# A minibinder on the surface of Imm1

The surface this binder covers is a patch of beta strands edged by loops, with exposed backbone, greasy side chains and scattered charges. It belongs to the immunity protein Imm1 from Actinokineospora iranica, and our sequence may be just one domain of that protein.

Target: MTTIKAFYREDGPDEGVTISTDAEAAALLGRVHADSVAFDCPLLVQMYVEGESPRATPEFGVGVDGDHGVLSYSGRGWKGLWASHNGADDDGDSIEYYYMGNGTPFPANCRIPYDDLVKAVQEFLLDGDRPASVTWQKIT

Starting binder, 65 residues: SKARRKKIAKKLAKVLKEAEEEGKIPEDISQLGILEFLKEEIPDFFKENGGEIYPLIWSALLKLN

Predicted starting complex, target first:
């Protein structure tokens, strides 16, 4: 088990939100979901492994948009940037997920069910590696 | 502006390409690691453009243009 530091709100704690349990992971995503609905806006959370230097930690992105969302992953032995893949062909459309007021475009075929996001965060909590339950596509 | 973002993305791509060729960054560096490298490597450029750099790393890597 690792400890996660998560960031998504400008008015959140400077050191991020600490997540150490499966329940805390699910609760954080529930709050992000509620905020996304309240703001009528897809939101992006960036997650890191506590205790690892900025150059060593993976970066795990979790976008929440209603009953669906997207994932991104970089670092920890994986070359380049990776995102979730739902099996559809790339149709050139994208959806912006906002992190600290800045939009990040994700290809539309990155979109997966919300419950898959929760499972993926709980897998990331175990060891900080890229969640195995997700089908990944290389973006770079 | 769009033109300014393109100029920043072009500079970032060049710096990152050279850094990879010189072995200064690992091939499996995370986006956060790239940000930290850029703060050290091109500090004046980062100070001038910092608020726009992080989102442009993702966009440049996605090849949105």

At the outset, the binder's helix 4 lies across the strands, its helix 2 meets target P54 and R55, and the loop before helix 2 touches target G77 to K79. Every structure and every change in binding here is computed, not measured. Each variant is built on the best design so far, the current lead, and compared with it.

## Helix 2 and the neighbouring helices

Would Q31P disrupt binding to the target?

Prediction: no, it greatly enhances binding. At the start of helix 2, binder Q31 hydrogen bonds to target E59, touches L81 and makes a backbone hydrogen bond to S74. Proline only packs against E59. Nearby, binder S30 lets go of target T57, P58 and S74, while binder D28 settles against G75 with a new backbone hydrogen bond. Proline suits the first turn of a helix, and its rigidity may hold the preceding loop in a better position. Q31P is carried forward.

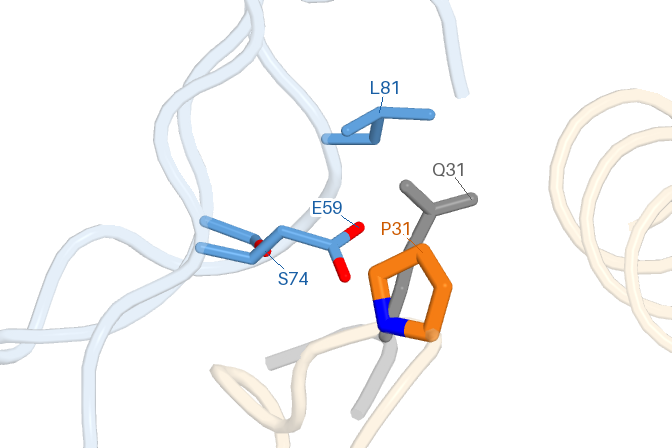
Q31P beside target E59, S74 and L81, with the old side chain gray, the new one orange and target residues blue. Each close-up shows one of several predicted models, with close polar atoms joined by dashes; the description keeps to bonds found in a majority of the models.

True or false: the N49Y/S59E variant binds the target less tightly than the current lead does.

Prediction: false, it binds more tightly. Neither binder position, 49 in helix 3 or 59 in helix 4, touches the target steadily before or after, so contacts do not explain the gain. Both mutations join the lead, though we cannot divide the credit.

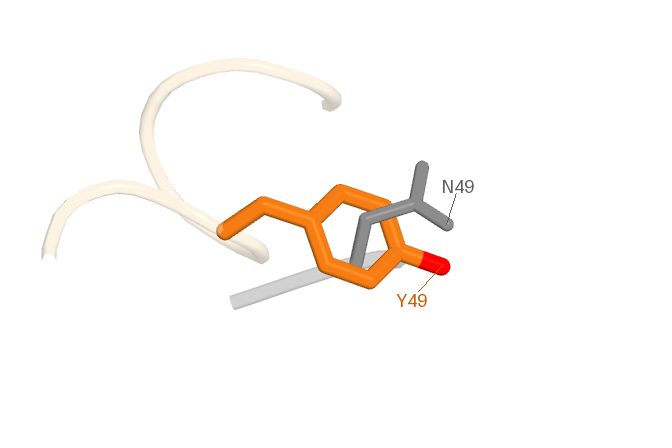
N49Y, with no target residue close enough to be drawn.

Is the E41L/L62D variant going to bind the target worse?

Prediction: yes, far worse, with no dependable binding pose. Binder E41 in helix 2 only grazes target R55, while L62 in helix 4 packs against target I139. Aspartate would put a charge against that greasy side chain, and leucine at 41 removes a negative charge near an arginine. Either could be responsible.

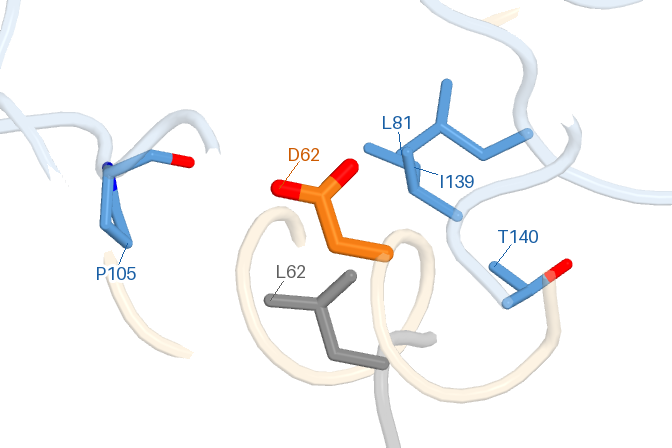
L62D laid onto the earlier design's pose, near target L81, P105, I139 and T140.

True or false: P31R strengthens binding to the target.

Prediction: false, binding gets much weaker. The arginine looks well connected, with a salt bridge to target E59, a hydrogen bond to Q46 and a backbone bond to S74. Yet binder S30 returns to its old partners, and binder E27 and D28 lose their backbone bonds to target G80 and G75. The loop arrangement that comes with proline seems to be worth more than these polar contacts.

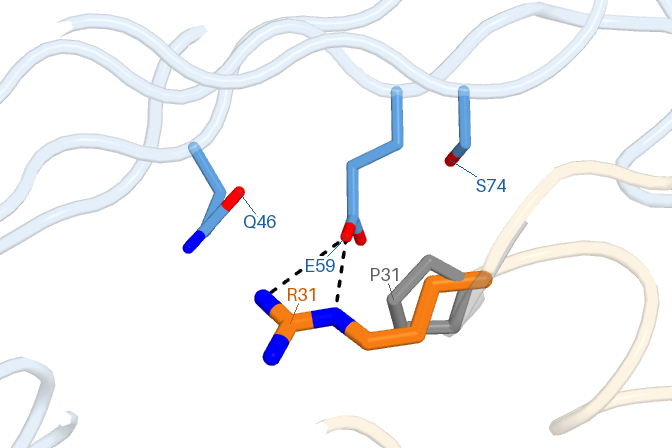
P31R with target Q46, E59 and S74.

## Helix 4 across the strands

What does L62R do to binding?

Prediction: it impairs binding. Binder L62 packs on target I139, whereas arginine lies against T140 and hydrogen bonds to its backbone. Binder W58 loses its packing on target P105 and picks up S72, and binder L61 gains contact with L81. The new contacts apparently do not repay the lost hydrophobic fit.

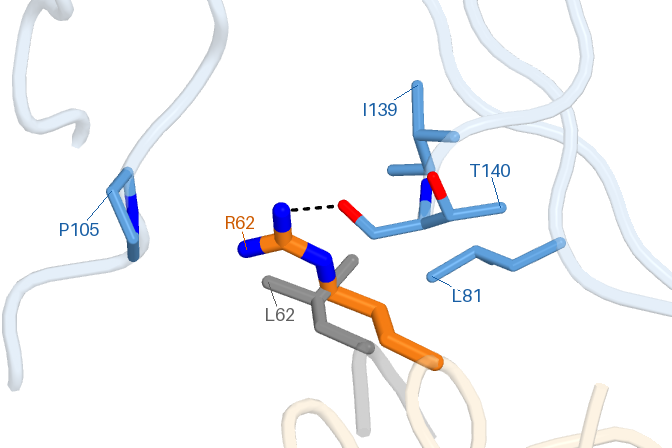
L62R among target L81, P105, I139 and T140.

Would W58V disrupt binding to the target?

Prediction: yes, severely, and the binder finds no convincing pose. Binder W58 packs against target L81, T104, P105 and F106 and hydrogen bonds to the backbone of P105. Valine is much smaller and has no side-chain donor, so it probably leaves this site both unfilled and unbonded.

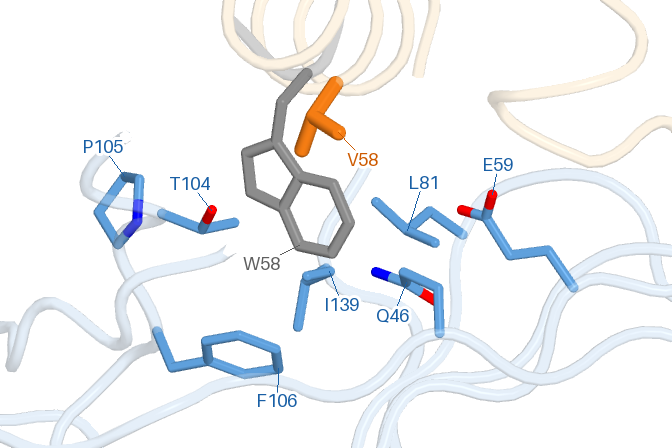
W58V laid onto the earlier design's pose, near target L81, T104, P105 and F106.

True or false: the F37Y/W58F variant binds less tightly than the current lead.

Prediction: true, much less tightly. Binder position 37 in helix 2 packs on target R55 with either ring. Phenylalanine at 58 keeps target L81, T104 and F106 but loses both the packing and the hydrogen bond at P105, and binder Y54 stops packing on target E59. The lost contacts cast suspicion on W58F, although the pair does not isolate it.

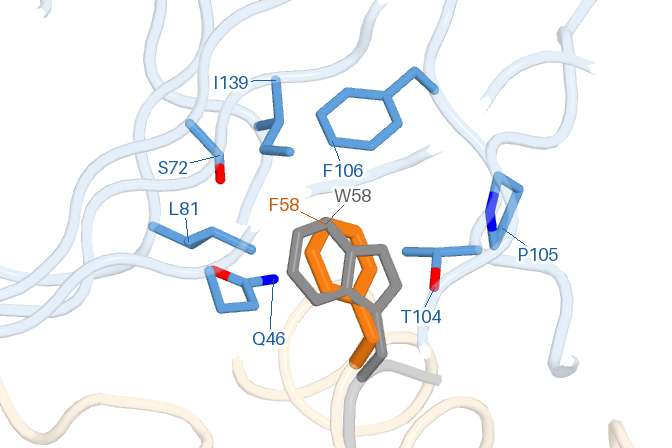
W58F with target L81, T104, P105 and F106.

## The flanking loops and the edge of the strands

Is the E41Y variant going to bind the target worse?

Prediction: yes, far worse, and no reliable pose emerges. Binder E41 merely brushes target R55, so direct contacts explain little. Both variants that remove this glutamate fare badly; perhaps its charge complements the arginine from a distance, or helps the binder hold its shape.

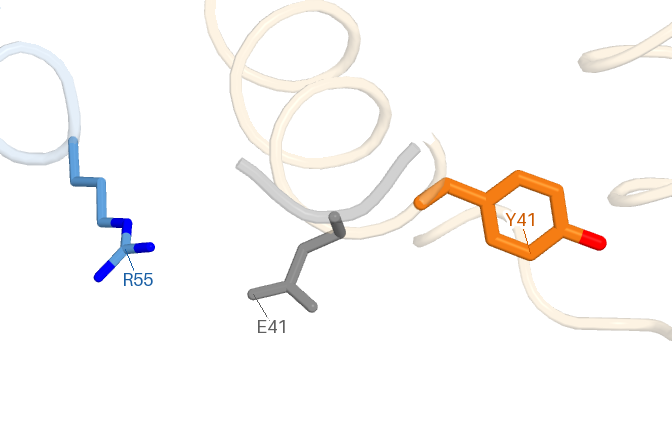
E41Y beside target R55.

True or false: D28H strengthens binding to the target.

Prediction: false, binding weakens sharply and the pose becomes uncertain. In the binder's loop, D28 packs against target G75 and G77 and hydrogen bonds to the backbone of each. Glycines allow a close approach, which a short hydrogen-bond acceptor can exploit. Histidine is probably too bulky to do the same.

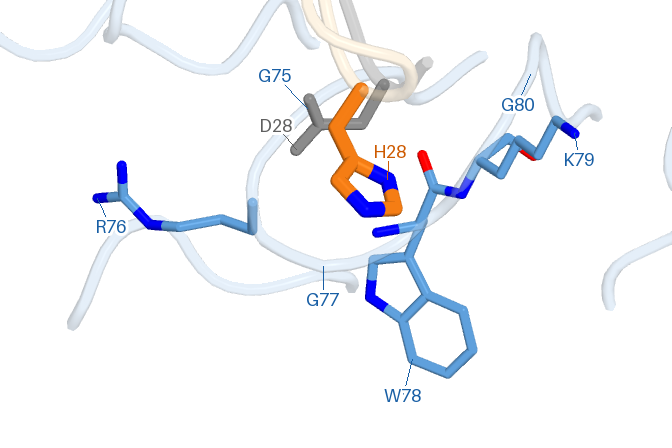
D28H against the target loop from G75 to G80.

What does F37Y/P55R do to binding?

Prediction: it enhances binding. The ring at binder position 37 still packs on target R55. In helix 4, binder P55 simply rests against target N102. Its replacement forms a salt bridge with target E96, packs on G103 and bonds to that residue's backbone, while its own backbone bonds to N102, helped perhaps by an amide hydrogen that proline lacks. These contacts make P55R the likelier source of the gain, but it is not tested alone. Both mutations are carried forward.

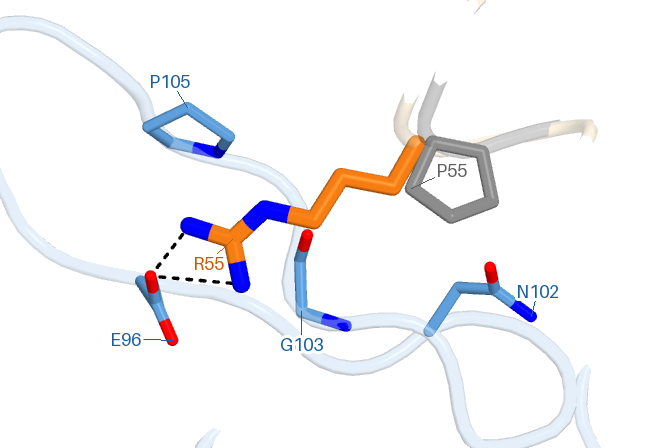
P55R with target E96, N102, G103 and P105.

Would S30A/P31Q disrupt binding to the target?

Prediction: yes, badly, leaving no trustworthy pose. In the current lead, binder S30 only skims target P54, T57, E59 and S74, and P31 packs on target E59. Restoring glutamine may loosen the loop, while alanine removes a hydroxyl that could cap helix 2. The result fits a preference for proline without separating the two effects.

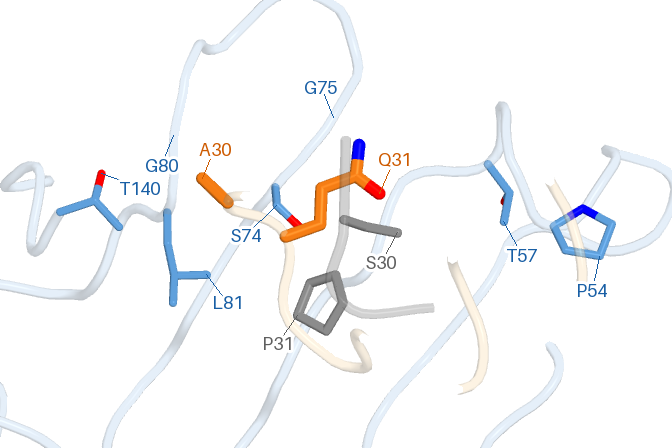
S30A/P31Q laid onto the earlier design's pose, near target P54, T57, S74 and G75.

## The hydrophobic face of helix 4

True or false: the D44E/W58Y variant binds less tightly than the current lead.

Prediction: true, by a wide margin. Binder position 44 in helix 3 makes no lasting target contact with either acid. Tyrosine at 58 keeps the hydrogen bond to target P105 but no longer packs on F106. Binder Y54 also loses its packing on target Q46, and binder R55 its bond to N102. D44E may contribute, but the three replacements at 58 together suggest that this site needs tryptophan's full double ring as well as a donor.

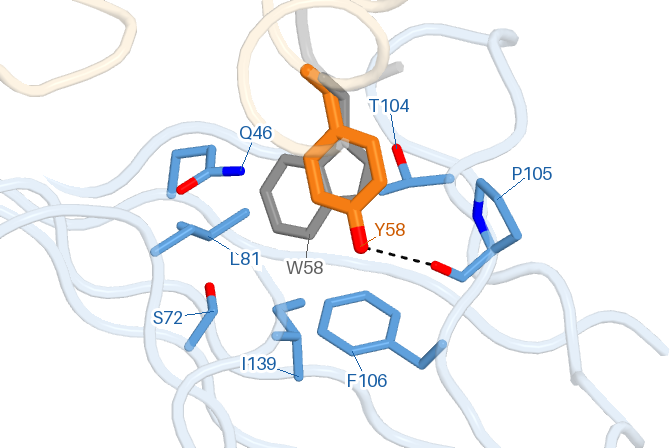
W58Y with target Q46, L81, T104, P105 and F106.

Is the L61A/L62A variant going to bind the target worse?

Prediction: yes, much worse. Binder L61 packs on target L81, which alanine hardly reaches. Alanine at 62 still meets target I139 and adds T140. Farther along the helix, binder Y54 loses packing on target Q46 and E59, and binder R55 its bond to N102. The leucines may together help seat the whole helix.

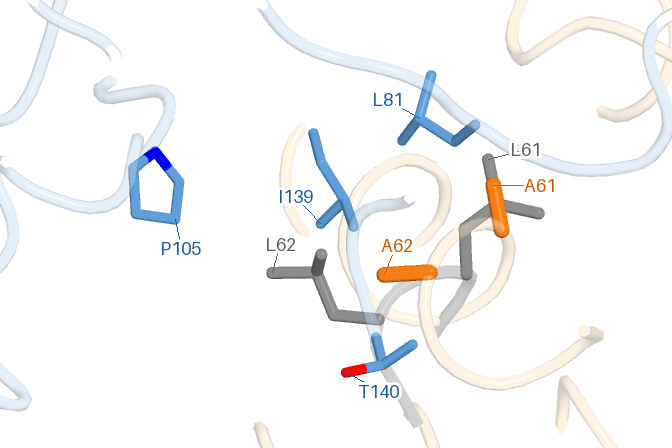
L61A/L62A near target L81, P105, I139 and T140.

## Helix 2 and the loop before it

True or false: D28E/E40R strengthens binding to the target.

Prediction: false, binding is far weaker, with no well-defined pose. Glutamate keeps the charge of binder D28 but may overshoot its close fit at target G75 and G77. Binder E40 forms a salt bridge with target R55, so arginine there would turn attraction into repulsion. We cannot tell which matters more.

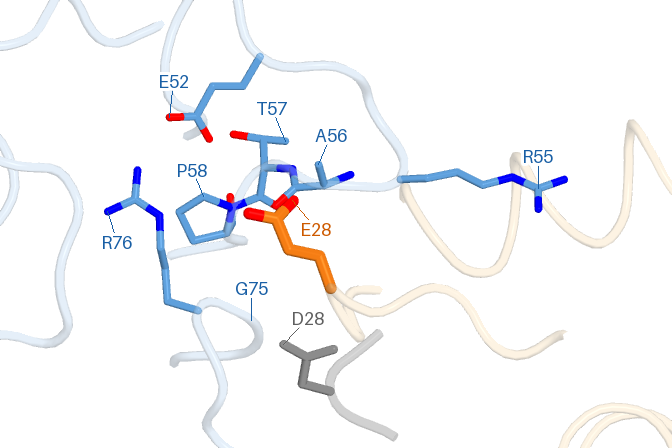
D28E laid onto the earlier design's pose, near target R55, T57, G75 and R76.

What does G33D/Y37F do to binding?

Prediction: it greatly impairs binding, and the complex has no settled arrangement. Binder G33 lightly touches target P54 and R55, and Y37 packs on that arginine. Earlier leads hold their pose with phenylalanine at 37, so crowding by the new aspartate is the more plausible cause, though an unproven one.

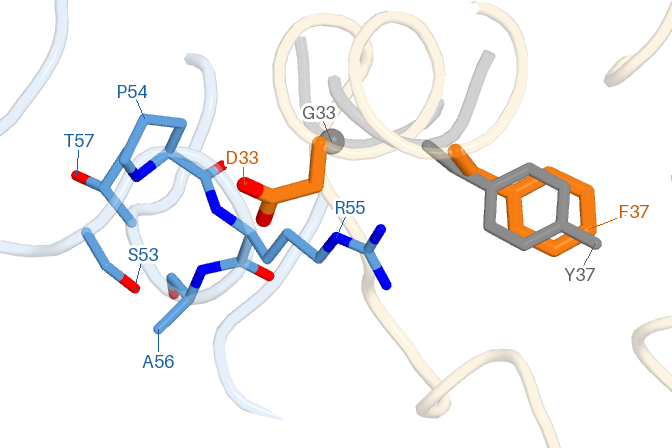
G33D/Y37F laid onto the earlier design's pose, beside target S53 to T57.

Would E36K/L61Y disrupt binding to the target?

Prediction: yes, heavily, and no credible pose remains. Binder E36 packs on target P54, and binder L61 in helix 4 on target L81. Lysine would bring positive charge near target R55, and tyrosine may be too large for the leucine's place. Either or both could do the damage.

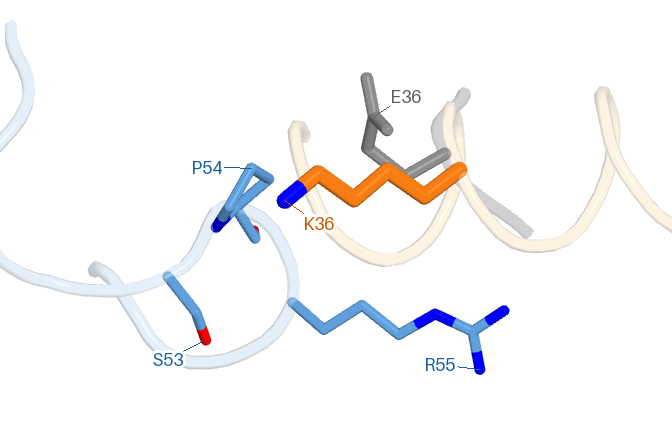
E36K laid onto the earlier design's pose, near target S53, P54 and R55.

True or false: the I25L variant binds less tightly than the current lead.

Prediction: false, binding is roughly equal. Neither isoleucine nor leucine at this binder loop position stays in touch with the target. Binder R55 adds packing on target N102, with no clear benefit, so the lead keeps I25.

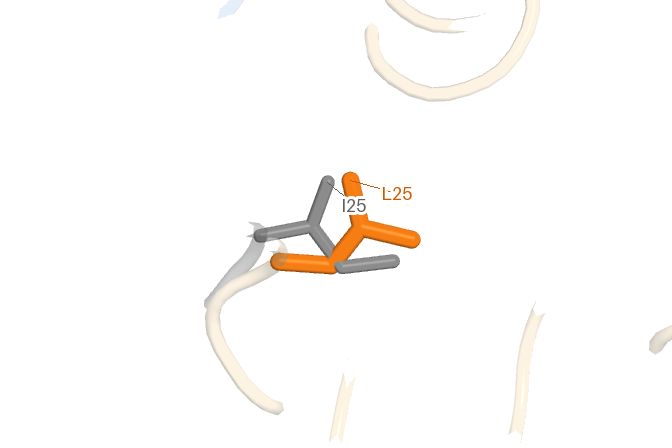
I25L, with no target residue near enough to be drawn.

## The whole interface

The best design carries Q31P, F37Y, N49Y, P55R and S59E. It is predicted to bind far better than the starting binder, and its modelled interface is a confident one.

Final binder: SKARRKKIAKKLAKVLKEAEEEGKIPEDISPLGILEYLKEEIPDFFKEYGGEIYRLIWEALLKLN

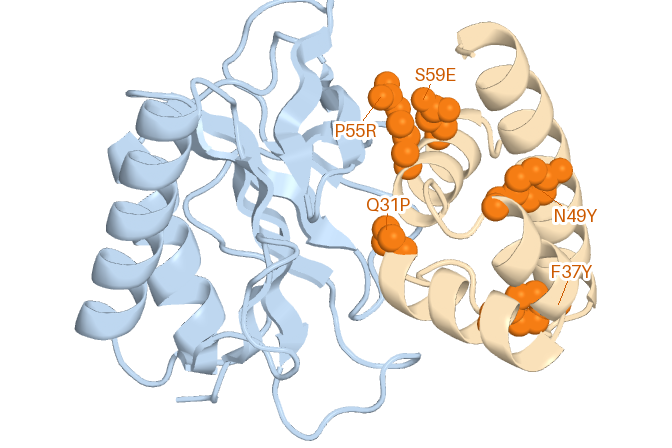
The final complex, with the target pale blue, the binder pale orange and side chains that differ from the start as orange spheres.

So what does Imm1 want from a binder? On helix 4, the predictions favor tryptophan at 58 against target L81 and T104 to F106, supported by leucines at 61 and 62. Binder Y54, never mutated here, hydrogen bonds to target Q46 and E59. Arginine at binder position 55 reaches target E96 and appears helpful, though it arrives together with Y37.

In the loop and helix 2, they favor a short aspartate at 28 against the target's glycines and a rigid proline at 31, with binder E27 pairing with target K79. Around target P54 and R55, they favor keeping binder G33, an aromatic ring at 37 and glutamates at 36, 40 and 41, although among these only 41 is tested alone.

The predictions argue against smaller side chains at 58, charge at 62, extra bulk at 28 and, more tentatively, positive charge facing target R55. They also argue against giving up the proline at 31 for extra polar contacts, which here come at the cost of backbone bonds between the two proteins' loops.